# Designing a minibinder around a tryptophan on a NadR/Ttd14 AAA domain

A tryptophan sits on one helix of this site, with a glutamate about a turn before it and a pair of arginines just beyond. It belongs to a NadR/Ttd14 AAA domain-containing protein from Bacillota, the target for a 69-residue minibinder. All structures and outcomes here were computed, and none was confirmed by experiment.

Target sequence: MRIGLSGAQGVGKTTLAGALARETGLPLVEEQARVVARELGLDHLRKLKGRPQLSRSFQWKCLKAQIRAEDELGRFIADRTVIDNAAYWLKWRSGRSTSRANVDYYRECERHAQTYDLMLYVPPEIPLVSNGFRTVNTDYQAEMDWLIRTVLRGLVPPGKIFTLRGGLEERLSLALGRIRELEKRGDRCRSTPSPGLPGEFPGTTRIDNRPDLC

Starting binder: SEDERAFAAFLDRFQREGIRRAHERIAALGLGGEEASRAFVEFLQELYKRYREHPARFKAFMRRKAARQ

A model of the two together, with the target as the first chain:
């Protein structure tokens, strides 16, 4: 079973992913940004600021590392997914990249996103606003959360998305319950990737009304 | 606050409606493969642009709300 956790920084995703891997016996795919940063000798991602070629290369290395790690294991709990990669690209690279570069990165994420059996979405806890430094971190956390939800809703069928609310113990219990539920179904049926399905999501009705959002 | 929750709910609806409409338009135009992906990427960039404007929109929303009362 291929299970990924997606969520903004500071939501407790890493702790939850580790606990879930231990409880399920599935191997953990750690956050690839940390792995790649270590390989490049970057002690902080802030070092990418003002270096667009390095930043683009870093994002691609992270995406390729994520895909490689997941495909080598075949079954796993992943701390972040290609949904997170696409959200970070949208945040940091998309406005500074050509249309072709954006499409190339997005299509790689889009293609790989269909390989997950379960996407666990971890929303932010209710933050204590006005907690000094946390106000700045809260704004960034909210932005990344919104971007991750955008990419999730755009690329992943609703039936594969499961939201984990509450504290660590509650989130772990919910995740384990959902996994058990899918294992019962998996005894009879597996999702099968098919050519052309990932980029072709059926719509319902035609609408082109961009100004009506205001 | 109540106003912050109301604006968060607005942003969530804005996102959901935008994604639905984009998928419907791509399907209605018969786009597939790379063309469909390109159209959706352009939509994501526009949607995020609108989100980044939310402080100005929130301030304007609150101004209109106060003026009506």
């Amino acid at each position: 079973m291929r299970i990924g956790l997606s969520g903004a920084q500071g939501v407790g995703k890493t702790t939850l992913a580790g606990a879930l891997a231990r409880e399920t016996g599935l191997p953990l795919v750690e956050e690839q940004a940390r792995v790649v940063a270590r390989e490049l000798g970057l002690d902080h991602l802030r070092k990418l600021k003002g270096r667009p070629q390095l930043s683009r290369s870093f994002q691609w290395k992270c995406l390729k590392a994520q895909i490689r790690a997941e495909d080598e294991l075949g079954r796993f709990i992943a701390d972040r997914t290609v949904i997170d990669n696409a959200a970070y690209w949208l945040k940091w690279r998309s406005g500074r990249s050509t249309s072709r570069a954006n499409v190339d990165y997005y299509r790689e994420c889009e293609r790989h996103a269909q390989t997950y059996d379960l996407m666990l979405y971890v929303p932010p806890e209710i933050p204590l606003v006005s907690n000094g430094f946390r106000t700045v971190n809260t704004d960034y956390q909210a932005e990344m959360d919104w971007l991750i939800r955008t990419v999730l809703r755009g690329l992943v069928p609703p039936g594969k998305i499961f939201t984990l609310r509450g504290g660590l113990e509650e989130r772990l219990s919910l995740a384990l319950g959902r996994i058990r539920e899918l294992e019962k179904r998996g005894d009879r049926c597996r999702s099968t990737p098919s050519p052309g399905l990932p980029g072709e999501f059926p719509g319902t009705t035609r609408i082109d009304n961009r100004p009506d959002l205001c | 606050s109540e106003d912050e929750r109301a604006f968060a709910a607005f942003l969530d609806r804005f996102q959901r409606e935008g994604i639905r409409r984009a998928h419907e338009r791509i399907a209605a135009l018969g786009l597939g493969g790379e063309e469909a992906s390109r159209a959706f990427v352009e939509f994501l960039q526009e949607l995020y642009k609108r989100y980044r404007e939310h402080p100005a929109r929130f301030k304007a929303f609150m101004r209109r709300k106060a003026a009506r009362q």

In the starting model, the binder's first helix lay along the target's W146, R149, T150, R153 and G154. Its second helix ran from the target's V103, Y106 and R107 past L90 and K91 to E143 and W146. Each round made one or two swaps in the parent sequence, meaning the best design up to that point.

## Round 1: E24R and A27R

Due to E24R and A27R, the predicted interaction was severely undermined. Neither first-helix position had touched the target consistently, and with both arginines present the binder could no longer be placed with confidence. The added positive charge may have suited this arginine-rich site poorly, but there were no reliable contacts to check that against, and neither swap was tested alone. Both were dropped.

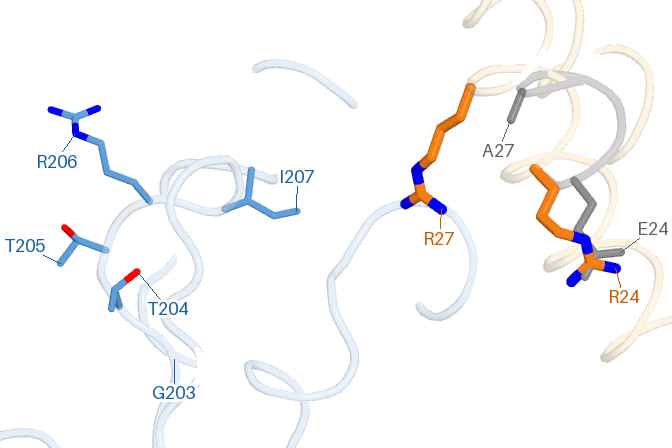
E24R and A27R with target residues G203 to I207, showing old side chains in gray, new ones in orange and the target's residues in blue. Only one of the repeated predictions is pictured each time, with dashes for its possible hydrogen bonds; a bond that most other predictions lack is treated as absent in the text.

## Round 2: Y48L

Predicted binding strength for the Y48L variant was far lower than for the parent sequence. On the binder's second helix, Y48 had nestled against the target's L90, K91, E143 and L147 while hydrogen bonding to K91 and E143. Leucine kept only L147.

The binder shifted, and its R52 formed a salt bridge with E143 but also approached the like-charged K91. Tyrosine probably fitted because it combines a broad ring for the leucines with a hydroxyl for the charged pair. Y48 stayed.

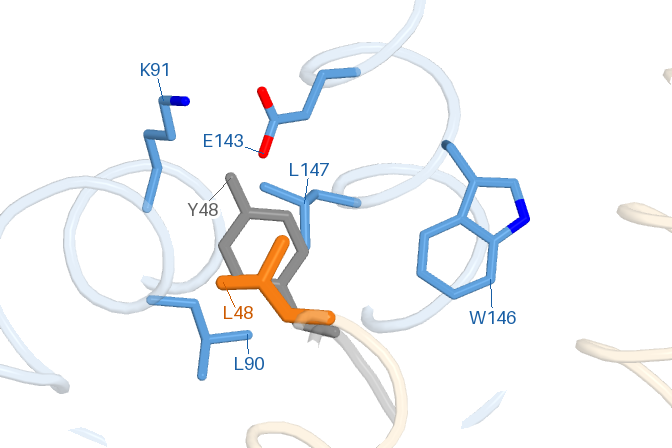
Y48L with the target's L90, K91, E143, W146 and L147.

## Round 3: I19T

The binder bearing I19T underperformed the parent sequence in the prediction. I19, on the first helix, had rested against the target's T150 and R153. Threonine reached only R153, and the binder moved so that its L47 met T150 instead. The smaller, more polar side chain likely covered this patch less well, and isoleucine was retained.

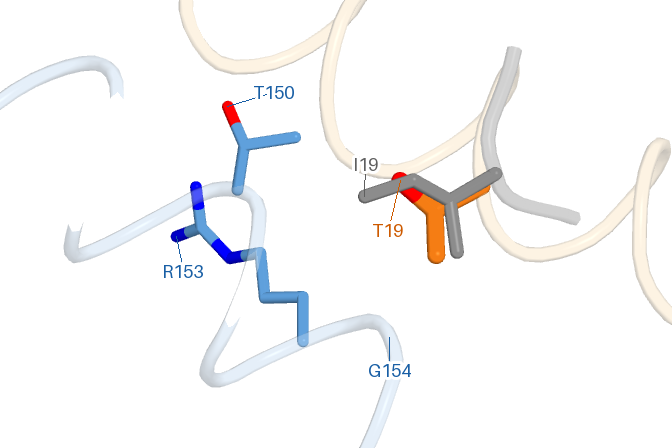
I19T with the target's T150, R153 and G154.

## Round 4: F14W and Q45V

Carrying F14W and Q45V, the binder formed a stronger predicted interaction than the parent sequence did. On the first helix, F14 had made no lasting contact, whereas the larger tryptophan reached the target's W146. On the second, Q45 had leaned on the target's loop residue S94 and hydrogen bonded to its backbone. Valine gave up that bond and only grazed L90, S94 and N102.

The new aromatic contact was a plausible source of the gain, but the swaps arrived together, so neither could claim it. Both entered the parent sequence.

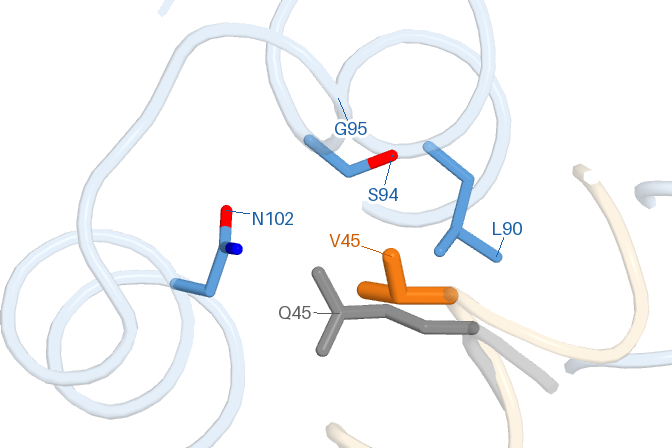
Q45V with the target's L90, S94, G95 and N102.

## Round 5: E42D

With E42D, the modelled complex was likely no tighter or looser than with the parent sequence. The second helix's E42 had hydrogen bonded to the target's S99, and aspartate did the same from a shifted pose. Either carboxylate apparently served, so glutamate remained.

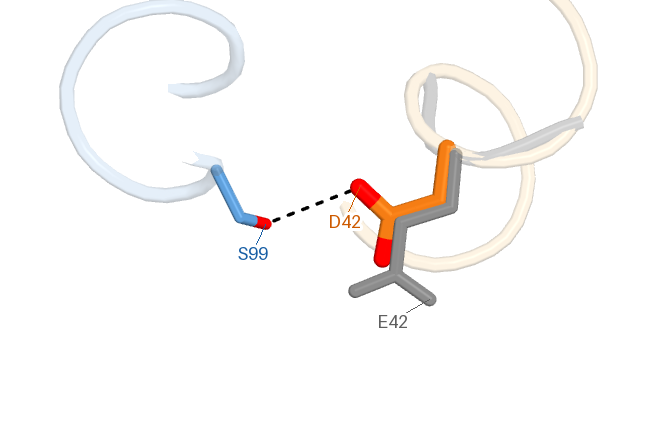
E42D with the target's S99.

## Round 6: L29A

Here L29A kept predicted binding steady. Neither leucine nor alanine at this first-helix position engaged the target consistently, so trimming the side chain had no contact to remove. The swap was not adopted.

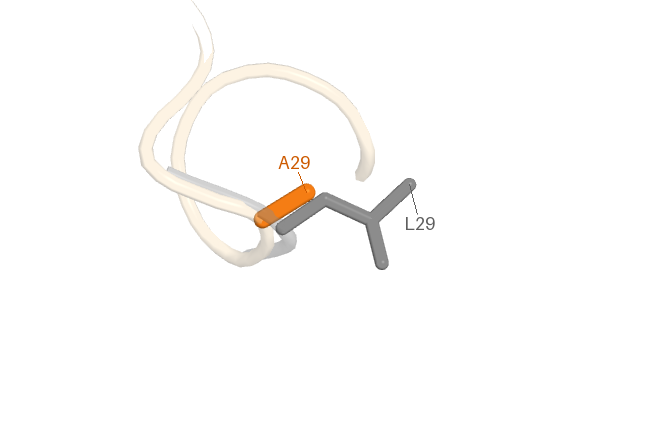
L29A, with no target residue close enough to be drawn.

## Round 7: E34I

E34I left the predicted interaction essentially undisturbed. Early in the second helix, E34 had lain against the target's R107. Isoleucine preserved that contact and added V103, a natural partner for a nonpolar side chain. The extra contact brought no clear benefit, and the parent sequence kept E34.

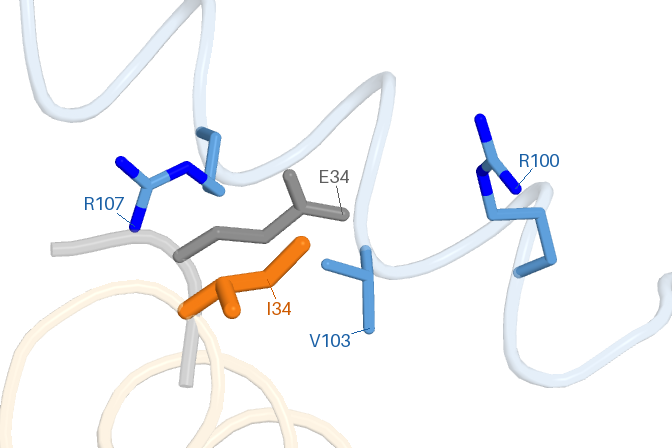
E34I with the target's R100, V103 and R107.

## Round 8: P55V

Binding strength for the P55V variant was predicted to be higher than for the parent sequence. Neither residue made a lasting contact with the target, but the pose changed, and the binder's K59 gained a salt bridge with the target's D139.

Position 55 lay within the second helix, where proline cannot donate the usual backbone hydrogen bond. Valine may have let the helix settle into a more suitable shape, though that is an inference. P55V joined F14W and Q45V in the parent sequence.

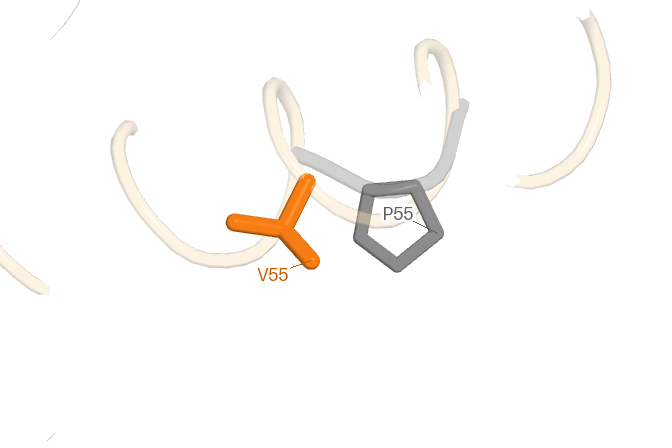
P55V, with no target residue close enough to be drawn.

## Round 9: V41N

The binder bearing V41N performed much like the parent sequence in the prediction. Valine and asparagine both sat against the target's N102, V103 and Y106 from the second helix. As the binder shifted, its E34 gained a salt bridge with the target's R107, while its G33 backbone and S37 lost their hydrogen bonds to that arginine. Those changes may have offset each other. V41 stayed.

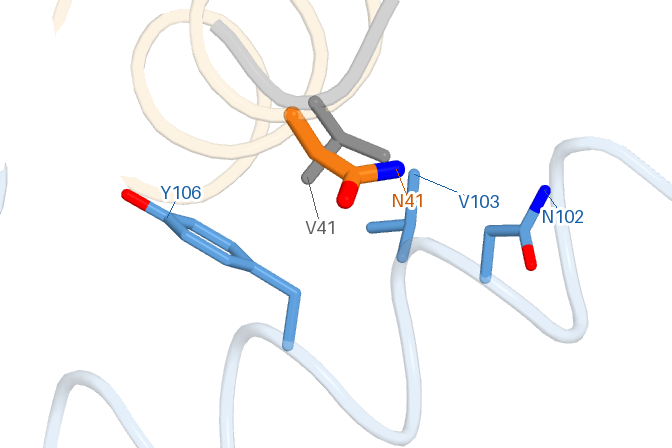
V41N with the target's N102, V103 and Y106.

## Round 10: L47F

Carrying L47F, the binder formed a predicted interaction that roughly matched that of the parent sequence. The second helix's L47 had touched the target's W146, and phenylalanine extended to T150 as well. The pose adjusted, giving the binder's Q15 a hydrogen bond to the target's R149. There seemed to be room for a ring but no reward for it, so leucine was kept.

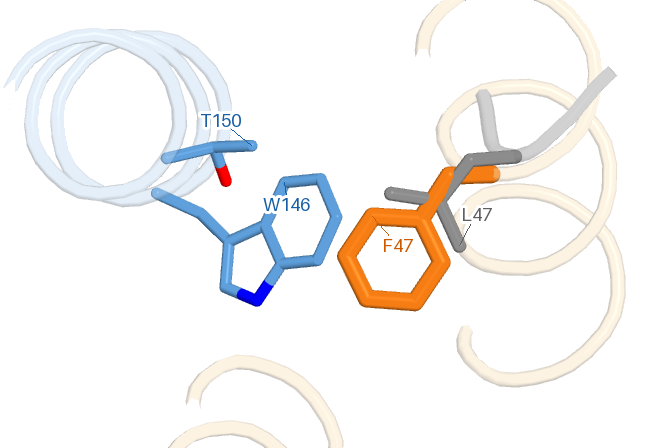
L47F with the target's W146 and T150.

## Round 11: H54Y

The complex formed with the H54Y binder was predicted to be about as tight as with the parent sequence. The pose moved, but neither ring at this second-helix position found a regular partner on the target. Unlike the swap next door at 55, this one was left behind.

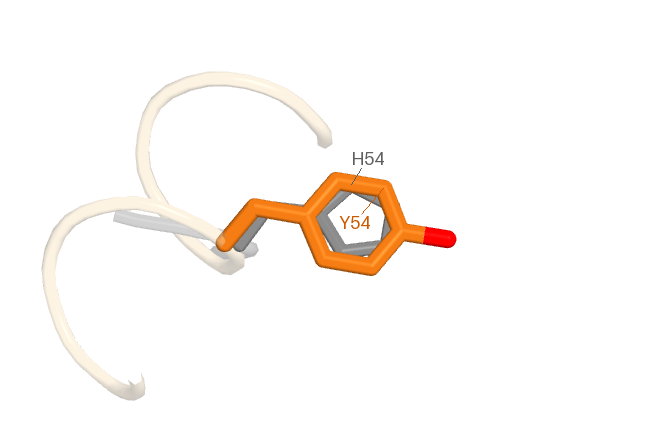
H54Y, with no target residue close enough to be drawn.

## Round 12: K59L

Here K59L held computed binding level. Leucine erased the salt bridge between the second helix and the target's D139, and made no lasting contact in the shifted pose. That bridge had appeared with P55V, yet losing it cost little, which suggested it was not the main reason for the gain in round 8. K59 remained.

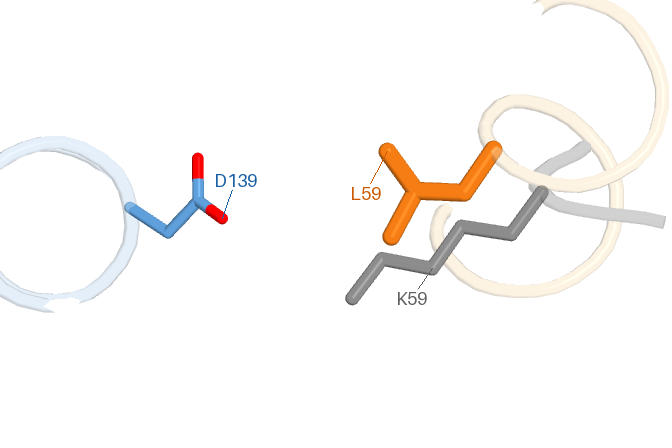
K59L with the target's D139.

## Round 13: Q15R and H23S

Due to Q15R and H23S, the modelled interaction was weakened. On the first helix, Q15 had fitted against the target's W146, R149 and T150, hydrogen bonding to T150, R153 and the W146 backbone. Arginine kept only W146, touching it and bonding to it through backbone. Serine at 23 traded histidine's contact and hydrogen bond with the target's G154 for a hydrogen bond to R153.

The binder moved, with its I19 picking up W146 and R149 and its I26 reaching G154. Meanwhile, its D12 lost the salt bridges to R149 and R153, and L11 lost a backbone hydrogen bond to W146. A positive charge beside the target's arginines could have driven this, but the swaps were not separated. Neither was kept.

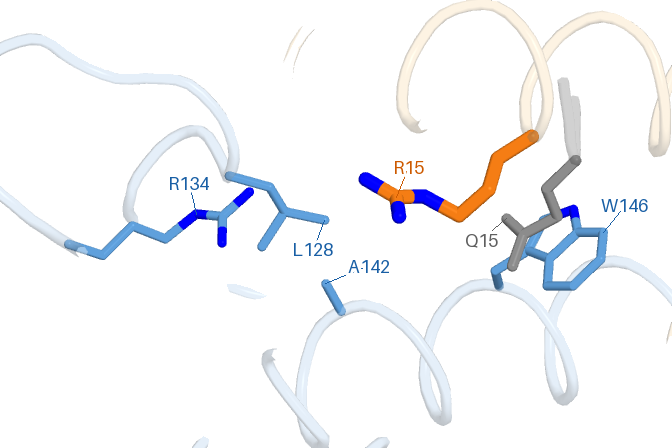
Q15R, with the old binder laid onto the new pose, beside the target's L128, R134, A142 and W146.

## Round 14: L11T and H23R

Predicted binding strength for the variant with L11T and H23R seemed level with the parent sequence. Threonine preserved position 11's hydrogen bond to the target's W146, as suited a bond made by the backbone. Arginine at 23 lay less closely against G154 but, unlike serine, still bonded to its backbone. In the shifted pose, the binder's E42 also picked up a hydrogen bond to the target's S99. Neither first-helix swap was carried forward.

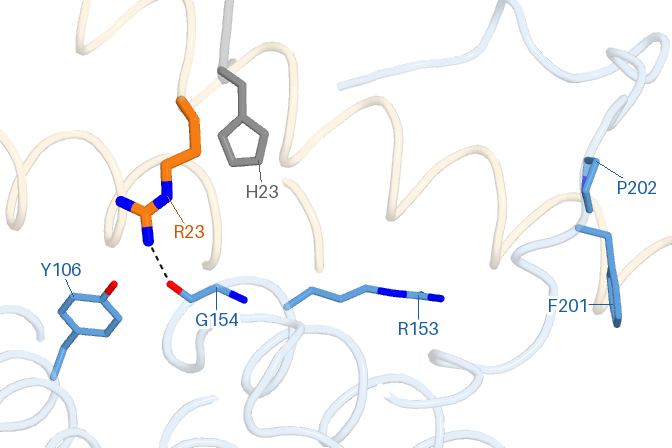
H23R with the target's Y106, R153, G154, F201 and P202.

## Round 15: F40V and Y48I

The binder bearing F40V and Y48I was predicted to underperform the parent sequence. On the second helix, F40 had spanned the target's Y106 and G154, while valine reached only Y106. Isoleucine at 48, like leucine earlier, kept only L147.

The binder shifted and its S37 lost contact with Y106. Its R52 again paired with E143 and approached K91, this time bonding to the K91 backbone. The loss was consistent with round 2, although F40V's share was unknown. Both swaps were discarded.

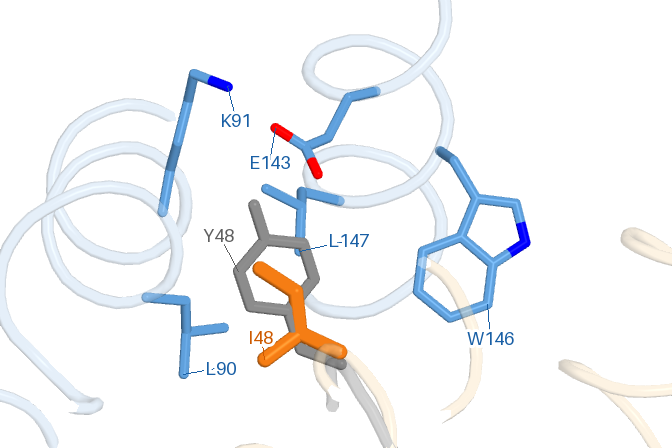
Y48I with the target's L90, K91, E143, W146 and L147.

## The final design

The best design came from round 8 and carried F14W, Q45V and P55V. Its modelled interface was confident, and its predicted binding was far better than the starting binder's.

Final binder: SEDERAFAAFLDRWQREGIRRAHERIAALGLGGEEASRAFVEFLVELYKRYREHVARFKAFMRRKAARQ

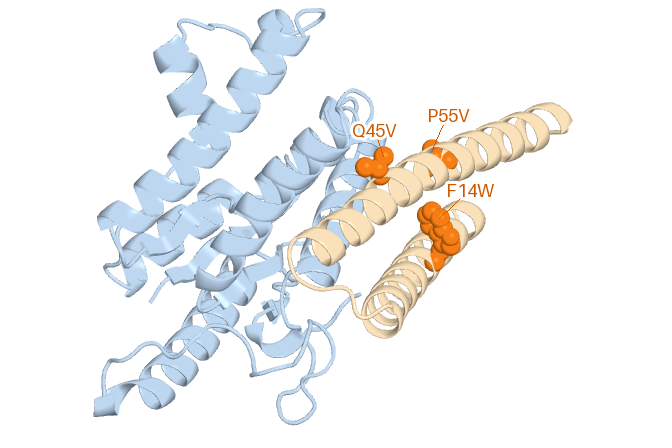
The final complex, with the target in pale blue, the binder in pale orange and the side chains changed from the start as orange spheres.

## What this target wants

The predictions favored tyrosine at binder position 48, bridging the target's L90, L147, K91 and E143, and isoleucine at 19, covering T150 and R153. Around the target's W146, the best model placed the binder's W14, L47 and Y51, while F40 and L44 supplied nonpolar bulk against Y106. W14 was favored in company with V45, and valine was preferred to proline within the second helix at 55.

Facing the target's R149 and R153, the best model used an acidic D12 and a neutral, hydrogen-bonding Q15, though neither was tested alone. Histidine or arginine at 23 could bond to the G154 backbone. Binder positions 29, 34, 41, 42, 47, 54 and 59 each tolerated the one alternative tried.

The predictions argued against replacing Y48 with an aliphatic side chain, making I19 smaller and more polar, combining Q15R with H23S, or adding arginines at both 24 and 27.